Fitting a minibinder to phenylalanyl-tRNA synthetase

A site that mixes oily side chains with charged ones poses two chemical problems at once. A binder has to cover the nonpolar surface, and it has to offer partners to any polar groups it shields from water. This site, on the alpha subunit of phenylalanyl-tRNA synthetase from Bacillales, set leucine, isoleucine and phenylalanine among acidic residues and lysines.

The target sequence, possibly a single domain of the subunit: MYFENTNLENLTADQELIVSIMKKHGLECDGGWDYERMTFDKRFDTREGRYYLRVFAYAISGDVGAHDAILTLMKPALGKYYYPHGVEYGDDEVYPAHLVKKCEEILKKVKLELDQFAIEPINKNNFEPVDAH

The starting minibinder, 65 residues long: PRRFTEEEIAILYAEFRARQMANPILQEFFAEIRRERNLNPEEFEQAIEEFMQRQFKNELARLEQ

Predicted structure:
């Protein structure tokens, strides 16, 4: 499932600060990133199975892993793990209500802390010269 | 749009930096960076300054709108 109402989607901030705040709330970035993309994961082991809360991100400035990189966050997701196939995010999956609520609370805290440091993303239209011809 | 003088920018930066350094979230963040990178005092100050300059660039752009 995807979280539509967290307001984390399109939040832009310094990569190292995002990593630090995510880690504080139990979301780790482990080996699943490349030069352009990073994923933050929190594992939950429940009676119903293993679940991952995931926040995806991409670099809008610098390379992922560089100290000066700037990331934009994507829509957070909760998925169920199926060994050995991986994590499934489908609407036909059963997501425990207590887990969904816990994930929403975590994402609210992350949002609150990151908002103080949000960078206004420089969109292409704001930087295009008026007379660039 | 507003345009600031060099002197005004220096004052705005000093005020911005003081507010950021008083923020517990950033204090914890800087302590983590120092520890993880094993920074000496000069390296630590440089890391803070690089972060502050990146953040201030966004703040100044917002104020100039």
């Amino acid at each position: 499932m995807y979280f539509e109402n967290t307001n984390l989607e399109n939040l832009t901030a310094d990569q190292e600060l995002i990593v630090s705040i995510m880690k504080k709330h139990g979301l780790e970035c482990d080996g699943g990133w490349d030069y352009e993309r990073m994923t933050f994961d929190k594992r939950f082991d429940t009676r119903e199975g293993r679940y991952y809360l995931r926040v995806f991100a991409y670099a809008i400035s610098g390379d992922v892993g560089a100290h000066d990189a700037i990331l934009t966050l994507m829509k957070p997701a909760l998925g169920k793990y199926y060994y050995p196939h991986g994590v499934e995010y489908g609407d036909d999956e059963v997501y425990p209500a207590h887990l969904v609520k816990k994930c929403e609370e975590i994402l609210k805290k992350v949002k609150l802390e990151l908002d103080q440091f949000a960078i206004e993303p420089i969109n292409k239209n704001n930087f295009e010269p008026v007379d660039a011809h | 749009p507003r345009r600031f003088t060099e002197e005004e920018i220096a004052i705005l930066y000093a005020e911005f930096r003081a507010r950021q350094m008083a923020n517990p979230i950033l204090q914890e963040f800087f302590a983590e960076i120092r520890r993880e990178r094993n920074l000496n005092p000069e390296e630590f100050e440089q890391a803070i300054e690089e972060f502050m300059q990146r953040q201030f660039k966004n703040e100044l752009a917002r104020l100039e709108q």

At the outset, the binder's second helix lay across target Leu17, Ser20, Ile21 and Phe117, while its third reached target Asp14, Asp68 and Ile119. Every structure and binding outcome described here was predicted by computer, and none was measured. A script chose the swaps, all in the binder, and each design was built on the running best and compared with it.

1. The swap E36R reversed a charge in the second helix, where Glu36 had formed a salt bridge with target Lys23. It was predicted to be neutral and was not kept. Arg36 paired with target Glu16 instead, and several contacts shifted elsewhere. With both charges available on the target, one salt bridge may simply have stood in for another.

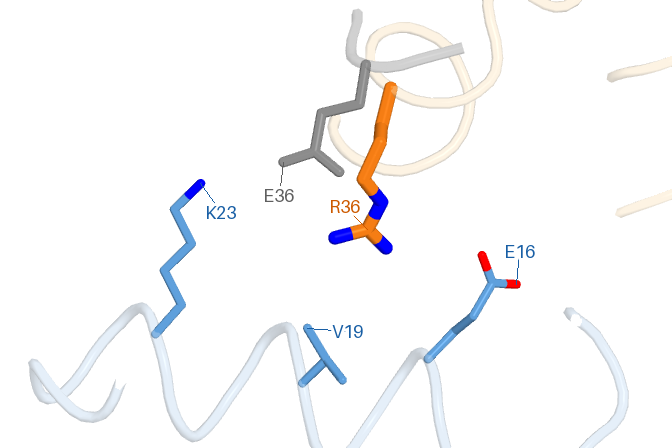
The E36R swap near target Glu16 and Lys23, with the old side chain in gray, the new one in orange and target residues in blue. Throughout, dashed lines are the polar contacts of just the one model drawn; only those that persist from model to model count as bonds in the text.

2. In the third helix, R54H replaced an arginine that paired with target Asp14, hydrogen-bonded to the backbone of His67 and rested against Asp68. This design came out behind in the prediction. His54 hydrogen-bonded to target Asp14 and touched Ile70, but a shorter, mostly uncharged side chain probably suited this acidic patch less well.

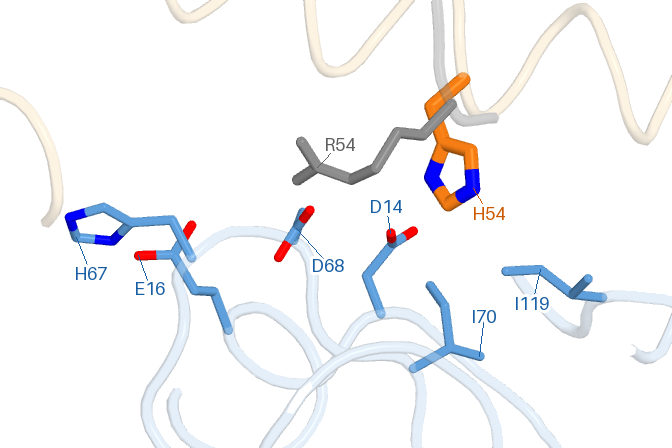
R54H among target Asp14, His67, Asp68 and Ile70.

3. I25Y put an aromatic ring in the second helix, where Ile25 had nestled among target Ile21, Glu113 and Phe117. The swap was predicted to destabilize the complex. Tyr25 still touched target Ile21 and Phe117 and added a hydrogen bond to Ser20, but binder Glu28 and Glu32 lost their salt bridges to target Lys24 and Lys23. The larger ring may have nudged the helix out of place.

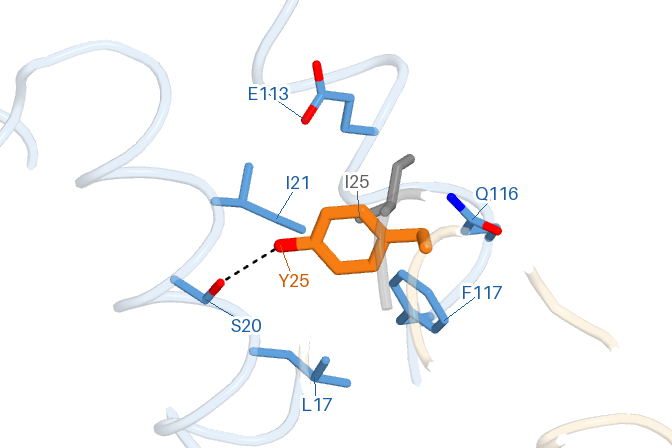
I25Y beside target Ser20, Ile21, Glu113 and Phe117.

4. This design combined I25T, F29H, Q55T and N58F. Ile25 had touched target Ile21, Glu113 and Phe117, and Phe29 had covered target Glu16, Leu17 and Ser20. Gln55 only grazed the surface, while Asn58 met target Ile119 and hydrogen-bonded to the backbone of Ala118 and Glu120. The result was far inferior by the score. Thr25 retained only target Phe117, His29 added a hydrogen bond to target Ser20, Thr55 stayed marginal, and Phe58 reached target Ile60, Ile70 and Ile119. A more polar second helix was a plausible cause, though no swap was isolated.

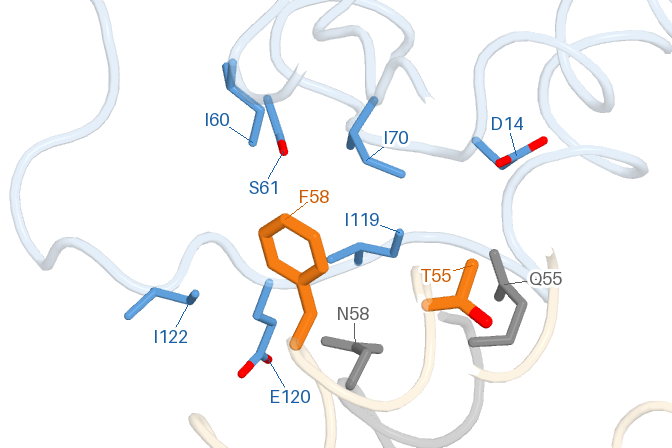
N58F and Q55T with target Asp14, Ile60, Ile70 and Ile119.

5. I25G, F29H, F51D and N58E came together. Positions 25, 29 and 58 began with the same contacts as before, and Phe51 lay against target Asp14 and Leu17. The combination was predicted to be strongly deleterious. The binder could not be placed reliably, so no new contacts could be read. Removing so much nonpolar surface while adding acids near an acidic site offered a likely explanation.

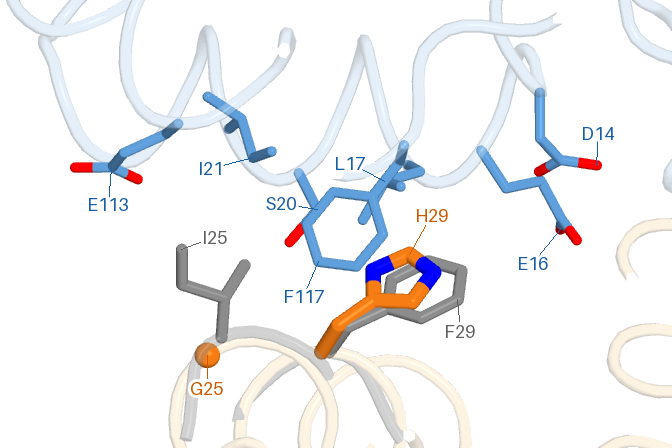
F29H and I25G, laid onto the earlier design's pose, near target Leu17, Ser20, Ile21 and Phe117.

6. L26M changed a second-helix leucine that touched target Leu17 and Phe117. It was predicted to stabilize the complex, and this design became the running best. Met26 kept both partners. Elsewhere, binder Gln55 gained a hydrogen bond to target Asp14, while Arg37 and Asn58 drew away from target His67 and Ile119, respectively. Flexible methionine may have fitted the space better, but the contacts alone did not explain the gain.

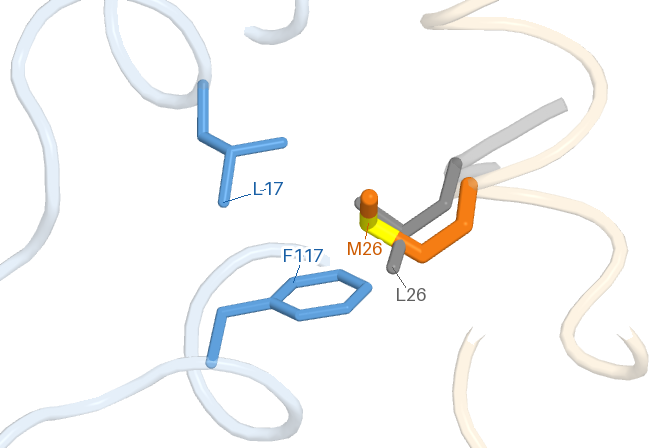
L26M with target Leu17 and Phe117.

7. The next design carried F29R, E32R, F51R and R54K. Both phenylalanines had touched target Leu17, Glu32 had hydrogen-bonded to target Ser20, and Arg54 by now paired with target Asp14 and Glu16. It fell far behind in the prediction. No dependable binding arrangement emerged. Despite the nearby acids, charged side chains were probably poor cover for the target's leucine, although any of the swaps could have contributed.

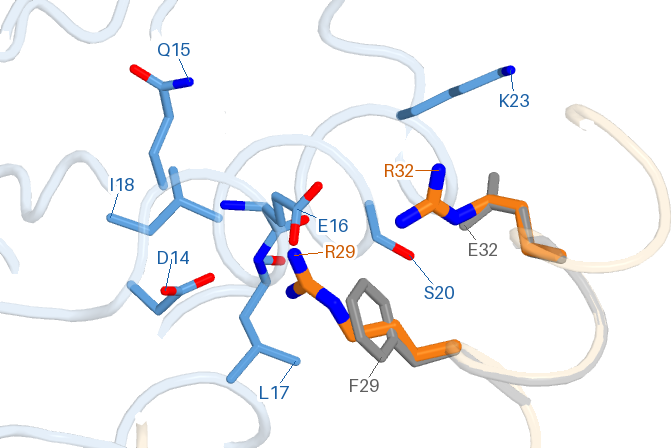
F29R and E32R, overlaid on the earlier design's pose, near target Glu16, Leu17, Ser20 and Lys23.

8. F29Y, F51L, R54E and Q55K altered the same two rings on target Leu17, together with Arg54 and Gln55, both partners of target Asp14. These swaps were predicted to destabilize the complex greatly. The binder's position was too uncertain to assign contacts. Repulsion between the new Glu54 and the target's acids was one possible cause among several.

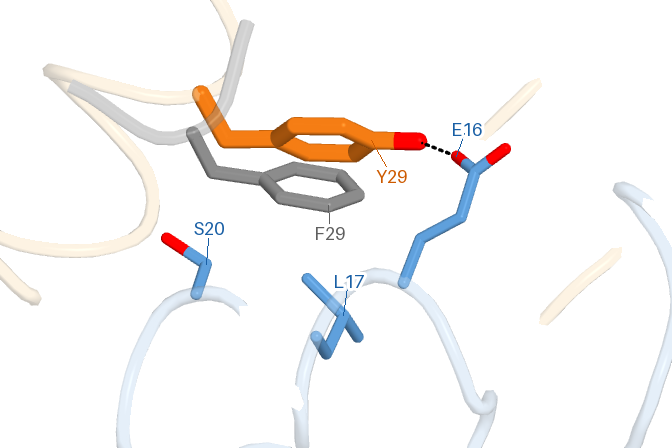
F29Y near target Glu16, Leu17 and Ser20.

9. F51Y added a hydroxyl to the third-helix ring that sat on target Asp14 and Leu17. By the score, the design was inferior. Tyr51 hydrogen-bonded to target Asp14 but no longer rested on Leu17. In this background, the new bond apparently did not make up for the lost nonpolar contact.

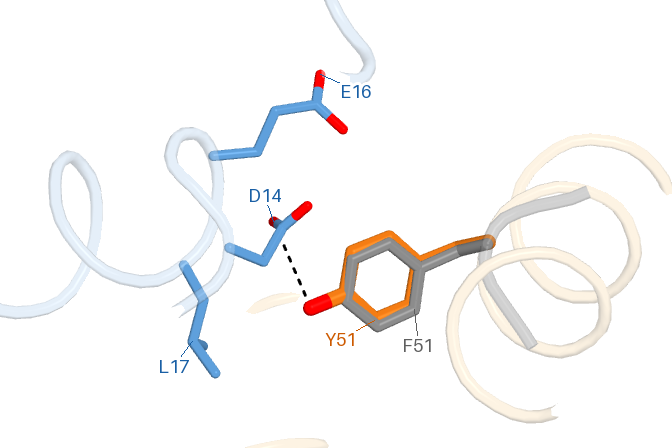
F51Y beside target Asp14, Glu16 and Leu17.

10. Further along that helix, N58Y replaced an asparagine that now only brushed target Ile70 and Ile119. The design came out ahead in the prediction, and Tyr58 joined Met26 in the running best. The ring settled against both isoleucines, and binder Gln20 gained contact with target Phe117. Tyrosine probably covered a nonpolar patch that the small, polar asparagine had left exposed.

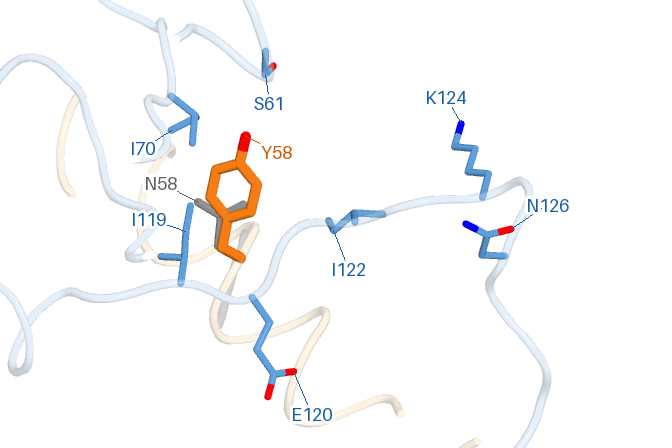
N58Y with target Ile70, Ile119 and Ile122.

11. Q20S, F29I, E32D and Q55S each made a side chain smaller. Gln20 had touched target Phe117, Phe29 had covered target Glu16, Leu17 and Ser20, Glu32 had engaged target Ser20 and Lys23, and Gln55 had bonded to target Asp14. The set was predicted to be highly deleterious. Neither new serine held a contact, Ile29 missed target Glu16, and Asp32 scarcely reached target Ser20. The shorter side chains seemingly could not span the gap between the proteins.

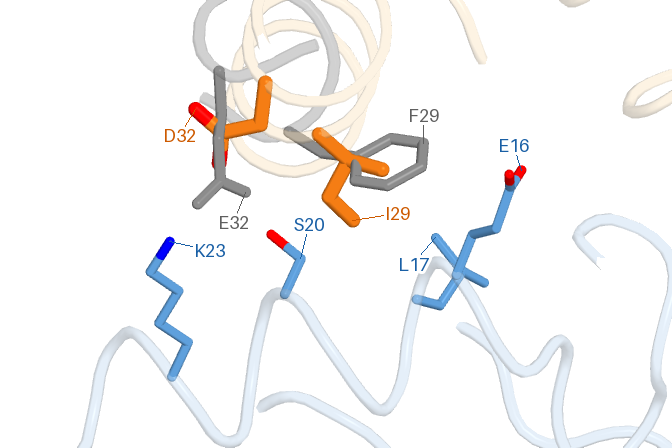
F29I and E32D facing target Glu16, Leu17, Ser20 and Lys23.

12. P1G, I11A, M21R and K57P changed the amino terminus and the first and third helices, at positions with no lasting target contact. The design was much inferior by the score. Only Pro57 came near the target, skimming Ile122, and binder Phe51 lost target Leu17. Proline cannot donate a backbone hydrogen bond and may have distorted the third helix, though the other swaps could also have disturbed the fold.

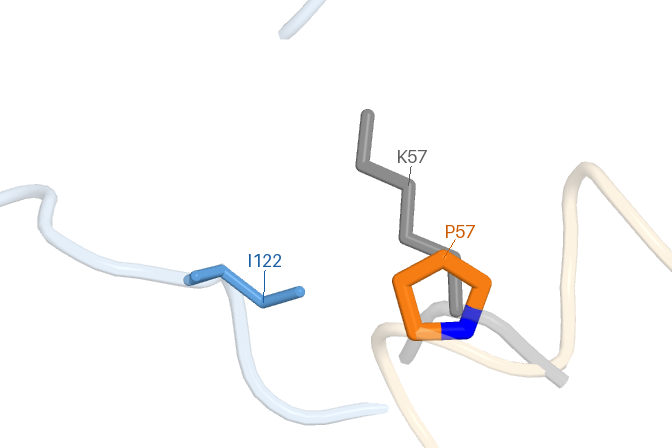
K57P near target Ile122.

13. P1M, F51Y, R54T and Q55Y were made together. Pro1 had no regular partner, whereas Phe51, Arg54 and Gln55 all met target Asp14, with Arg54 also engaging target Glu16, His67 and Asp68. The prediction put this design far behind. Met1 and Thr54 held no contacts, and Tyr51 kept only target Asp14. Tyr55 spread over target Asp14, Phe117 and Ile119, but the losses, perhaps chiefly the arginine's salt bridges, appeared to outweigh that.

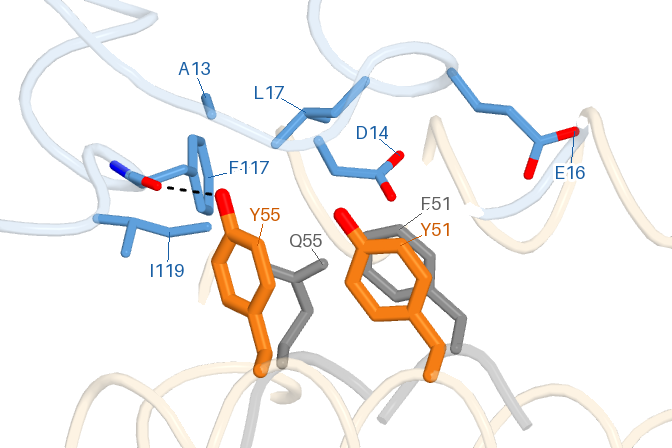
Q55Y and F51Y with target Asp14, Leu17, Phe117 and Ile119.

14. F51Y was tried alone again, now alongside Tyr58, with Phe51 still on target Asp14 and Leu17. It was predicted to be neutral, and the running best kept phenylalanine. Tyr51 touched only target Asp14, without a hydrogen bond. Its cost seemed to depend on the rest of the binder, in a way the contacts did not explain.

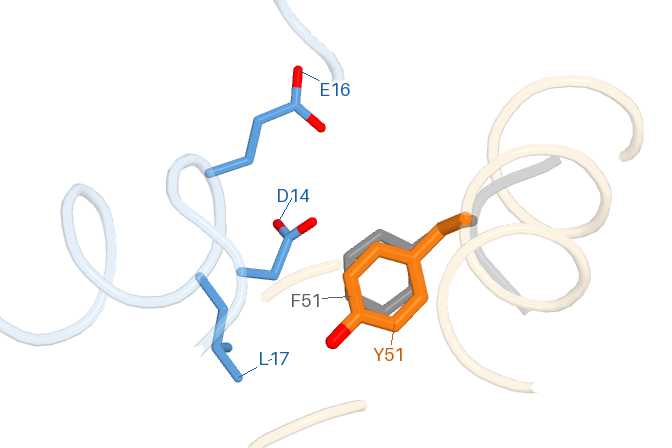
F51Y next to target Asp14, Glu16 and Leu17.

15. Another design combined Q20M, N38G, M52L and Q55L. Gln20 had touched target Phe117 and Gln55 had hydrogen-bonded to target Asp14, while Asn38 in a loop and Met52 in the third helix had no consistent target partner. It was superior by the score, and all four swaps entered the running best. Met20 stayed on target Phe117, Leu55 lay against target Asp14 without the hydrogen bond, and Gly38 and Leu52 remained off the interface. Better nonpolar packing or a more relaxed loop might have helped, but no single swap could be credited.

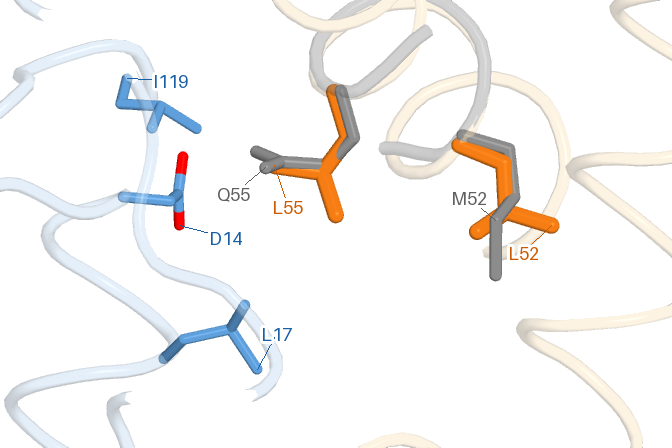
Q55L and M52L with target Asp14, Leu17 and Ile119.

16. E49D shortened a third-helix glutamate that did not engage the target. The design came out level in the prediction and was set aside. Asp49 likewise found no partner, and binder Arg62 lost its contact with target Glu120. Keeping the same charge away from the interface probably changed little.

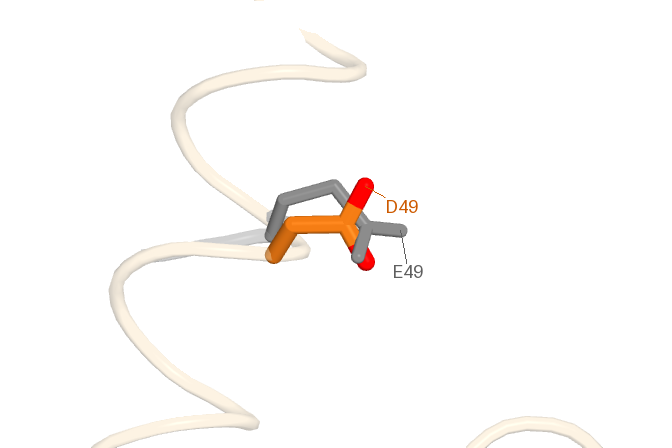
E49D, with no target residue close enough to be drawn.

17. K57P, on its own, replaced a third-helix lysine that had no persistent target contact. The swap was predicted to be deleterious. Pro57 grazed target Ile122, while binder Phe51 lost target Leu17, Arg54 lost its bond to the target's His67 backbone, and Arg62 left target Glu120. Losses spread along the helix suggested that proline had bent or loosened it.

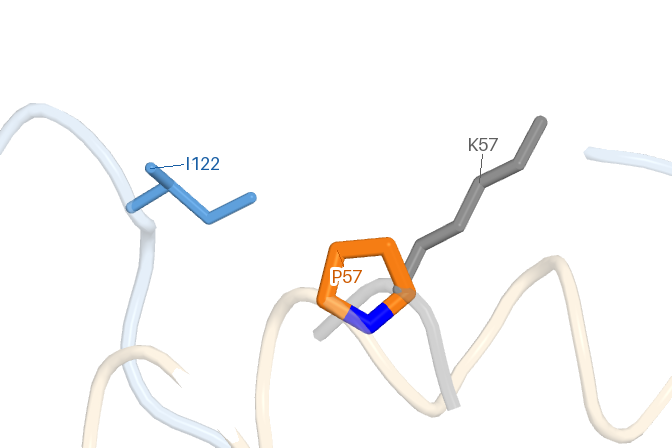
K57P beside target Ile122.

18. Q46A trimmed a glutamine earlier in the third helix, also without a regular target partner. The score was about the same, so the running best stood. Ala46 stayed clear of the target, although binder Glu50 gained a hydrogen bond to target His67. Alanine suits helices, which probably made it easy to accommodate.

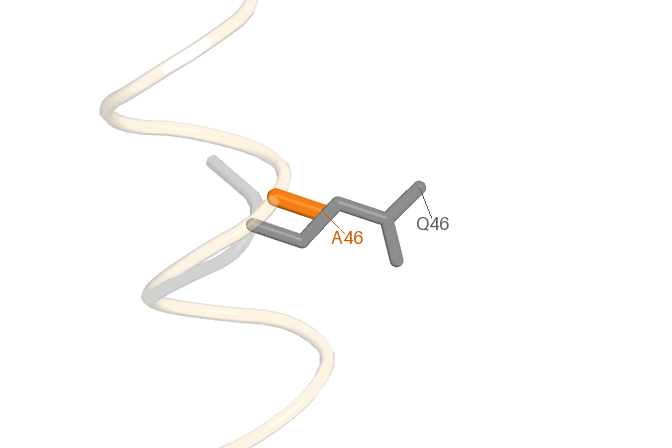
Q46A, with no target residue near enough to show.

19. E32L, R37I, F51L and R62Q were combined. Glu32 had engaged target Ser20 and Lys23, Arg37 had paired with target Glu16, Phe51 had covered target Asp14 and Leu17, and Arg62 had leaned on target Glu120. The design was predicted to destabilize the complex severely. Leu32 and Leu51 made only glancing contact, and Ile37 held none, although Gln62 touched target Ile119 and bonded to the Glu120 backbone. Lost salt bridges and lost aromatic packing probably both contributed.

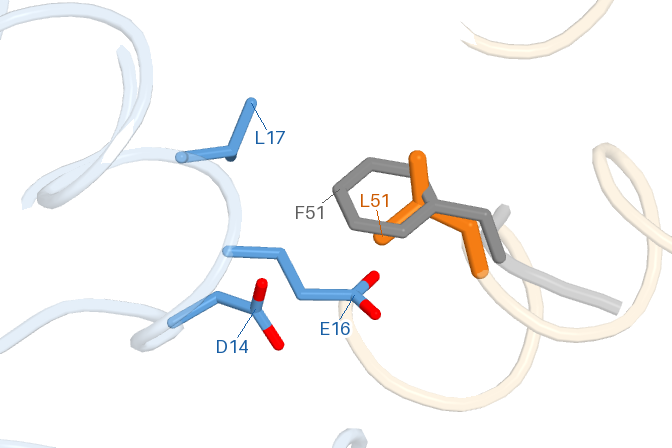
F51L near target Asp14, Glu16 and Leu17.

The best design overall was design 15, which carried Q20M, L26M, N38G, M52L, Q55L and N58Y and came out far ahead of the starting binder in the prediction.

Its sequence: PRRFTEEEIAILYAEFRARMMANPIMQEFFAEIRRERGLNPEEFEQAIEEFLQRLFKYELARLEQ

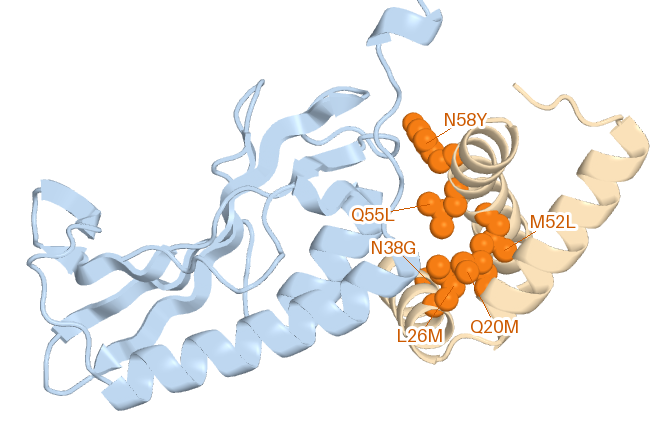
The whole final complex, with the target in pale blue, the binder in pale orange and side chains that differ from the start as orange spheres.

The predictions favored a nonpolar center that closely matched the target's surface. Binder Met20, Ile25 and Met26 gathered around target Phe117, while Met26, Phe29 and Phe51 covered target Leu17. Single swaps supported methionine over leucine at position 26, isoleucine over tyrosine at 25, and tyrosine over asparagine at 58, where the ring finally lay on target Ile70, Ile119 and Ile122. Phenylalanine was the safer choice at 51, since tyrosine at best matched it. The case for Met20, Phe29 and Leu55 was less direct, because those positions changed only in groups.

Around that center, the predictions favored long side chains with charges opposite to the target's. Binder Arg54 paired with target Asp14 and Glu16, and was preferred to histidine. Binder Arg37 also met target Glu16, while Glu28, Glu32 and Glu36 faced target Lys24 and Lys23, though position 36 accepted arginine too. The modelled results argued against putting charges in the nonpolar center, shortening several contact residues at once, giving up the arginine at 54, or placing proline in the third helix at 57, even though that position had no target contact to lose.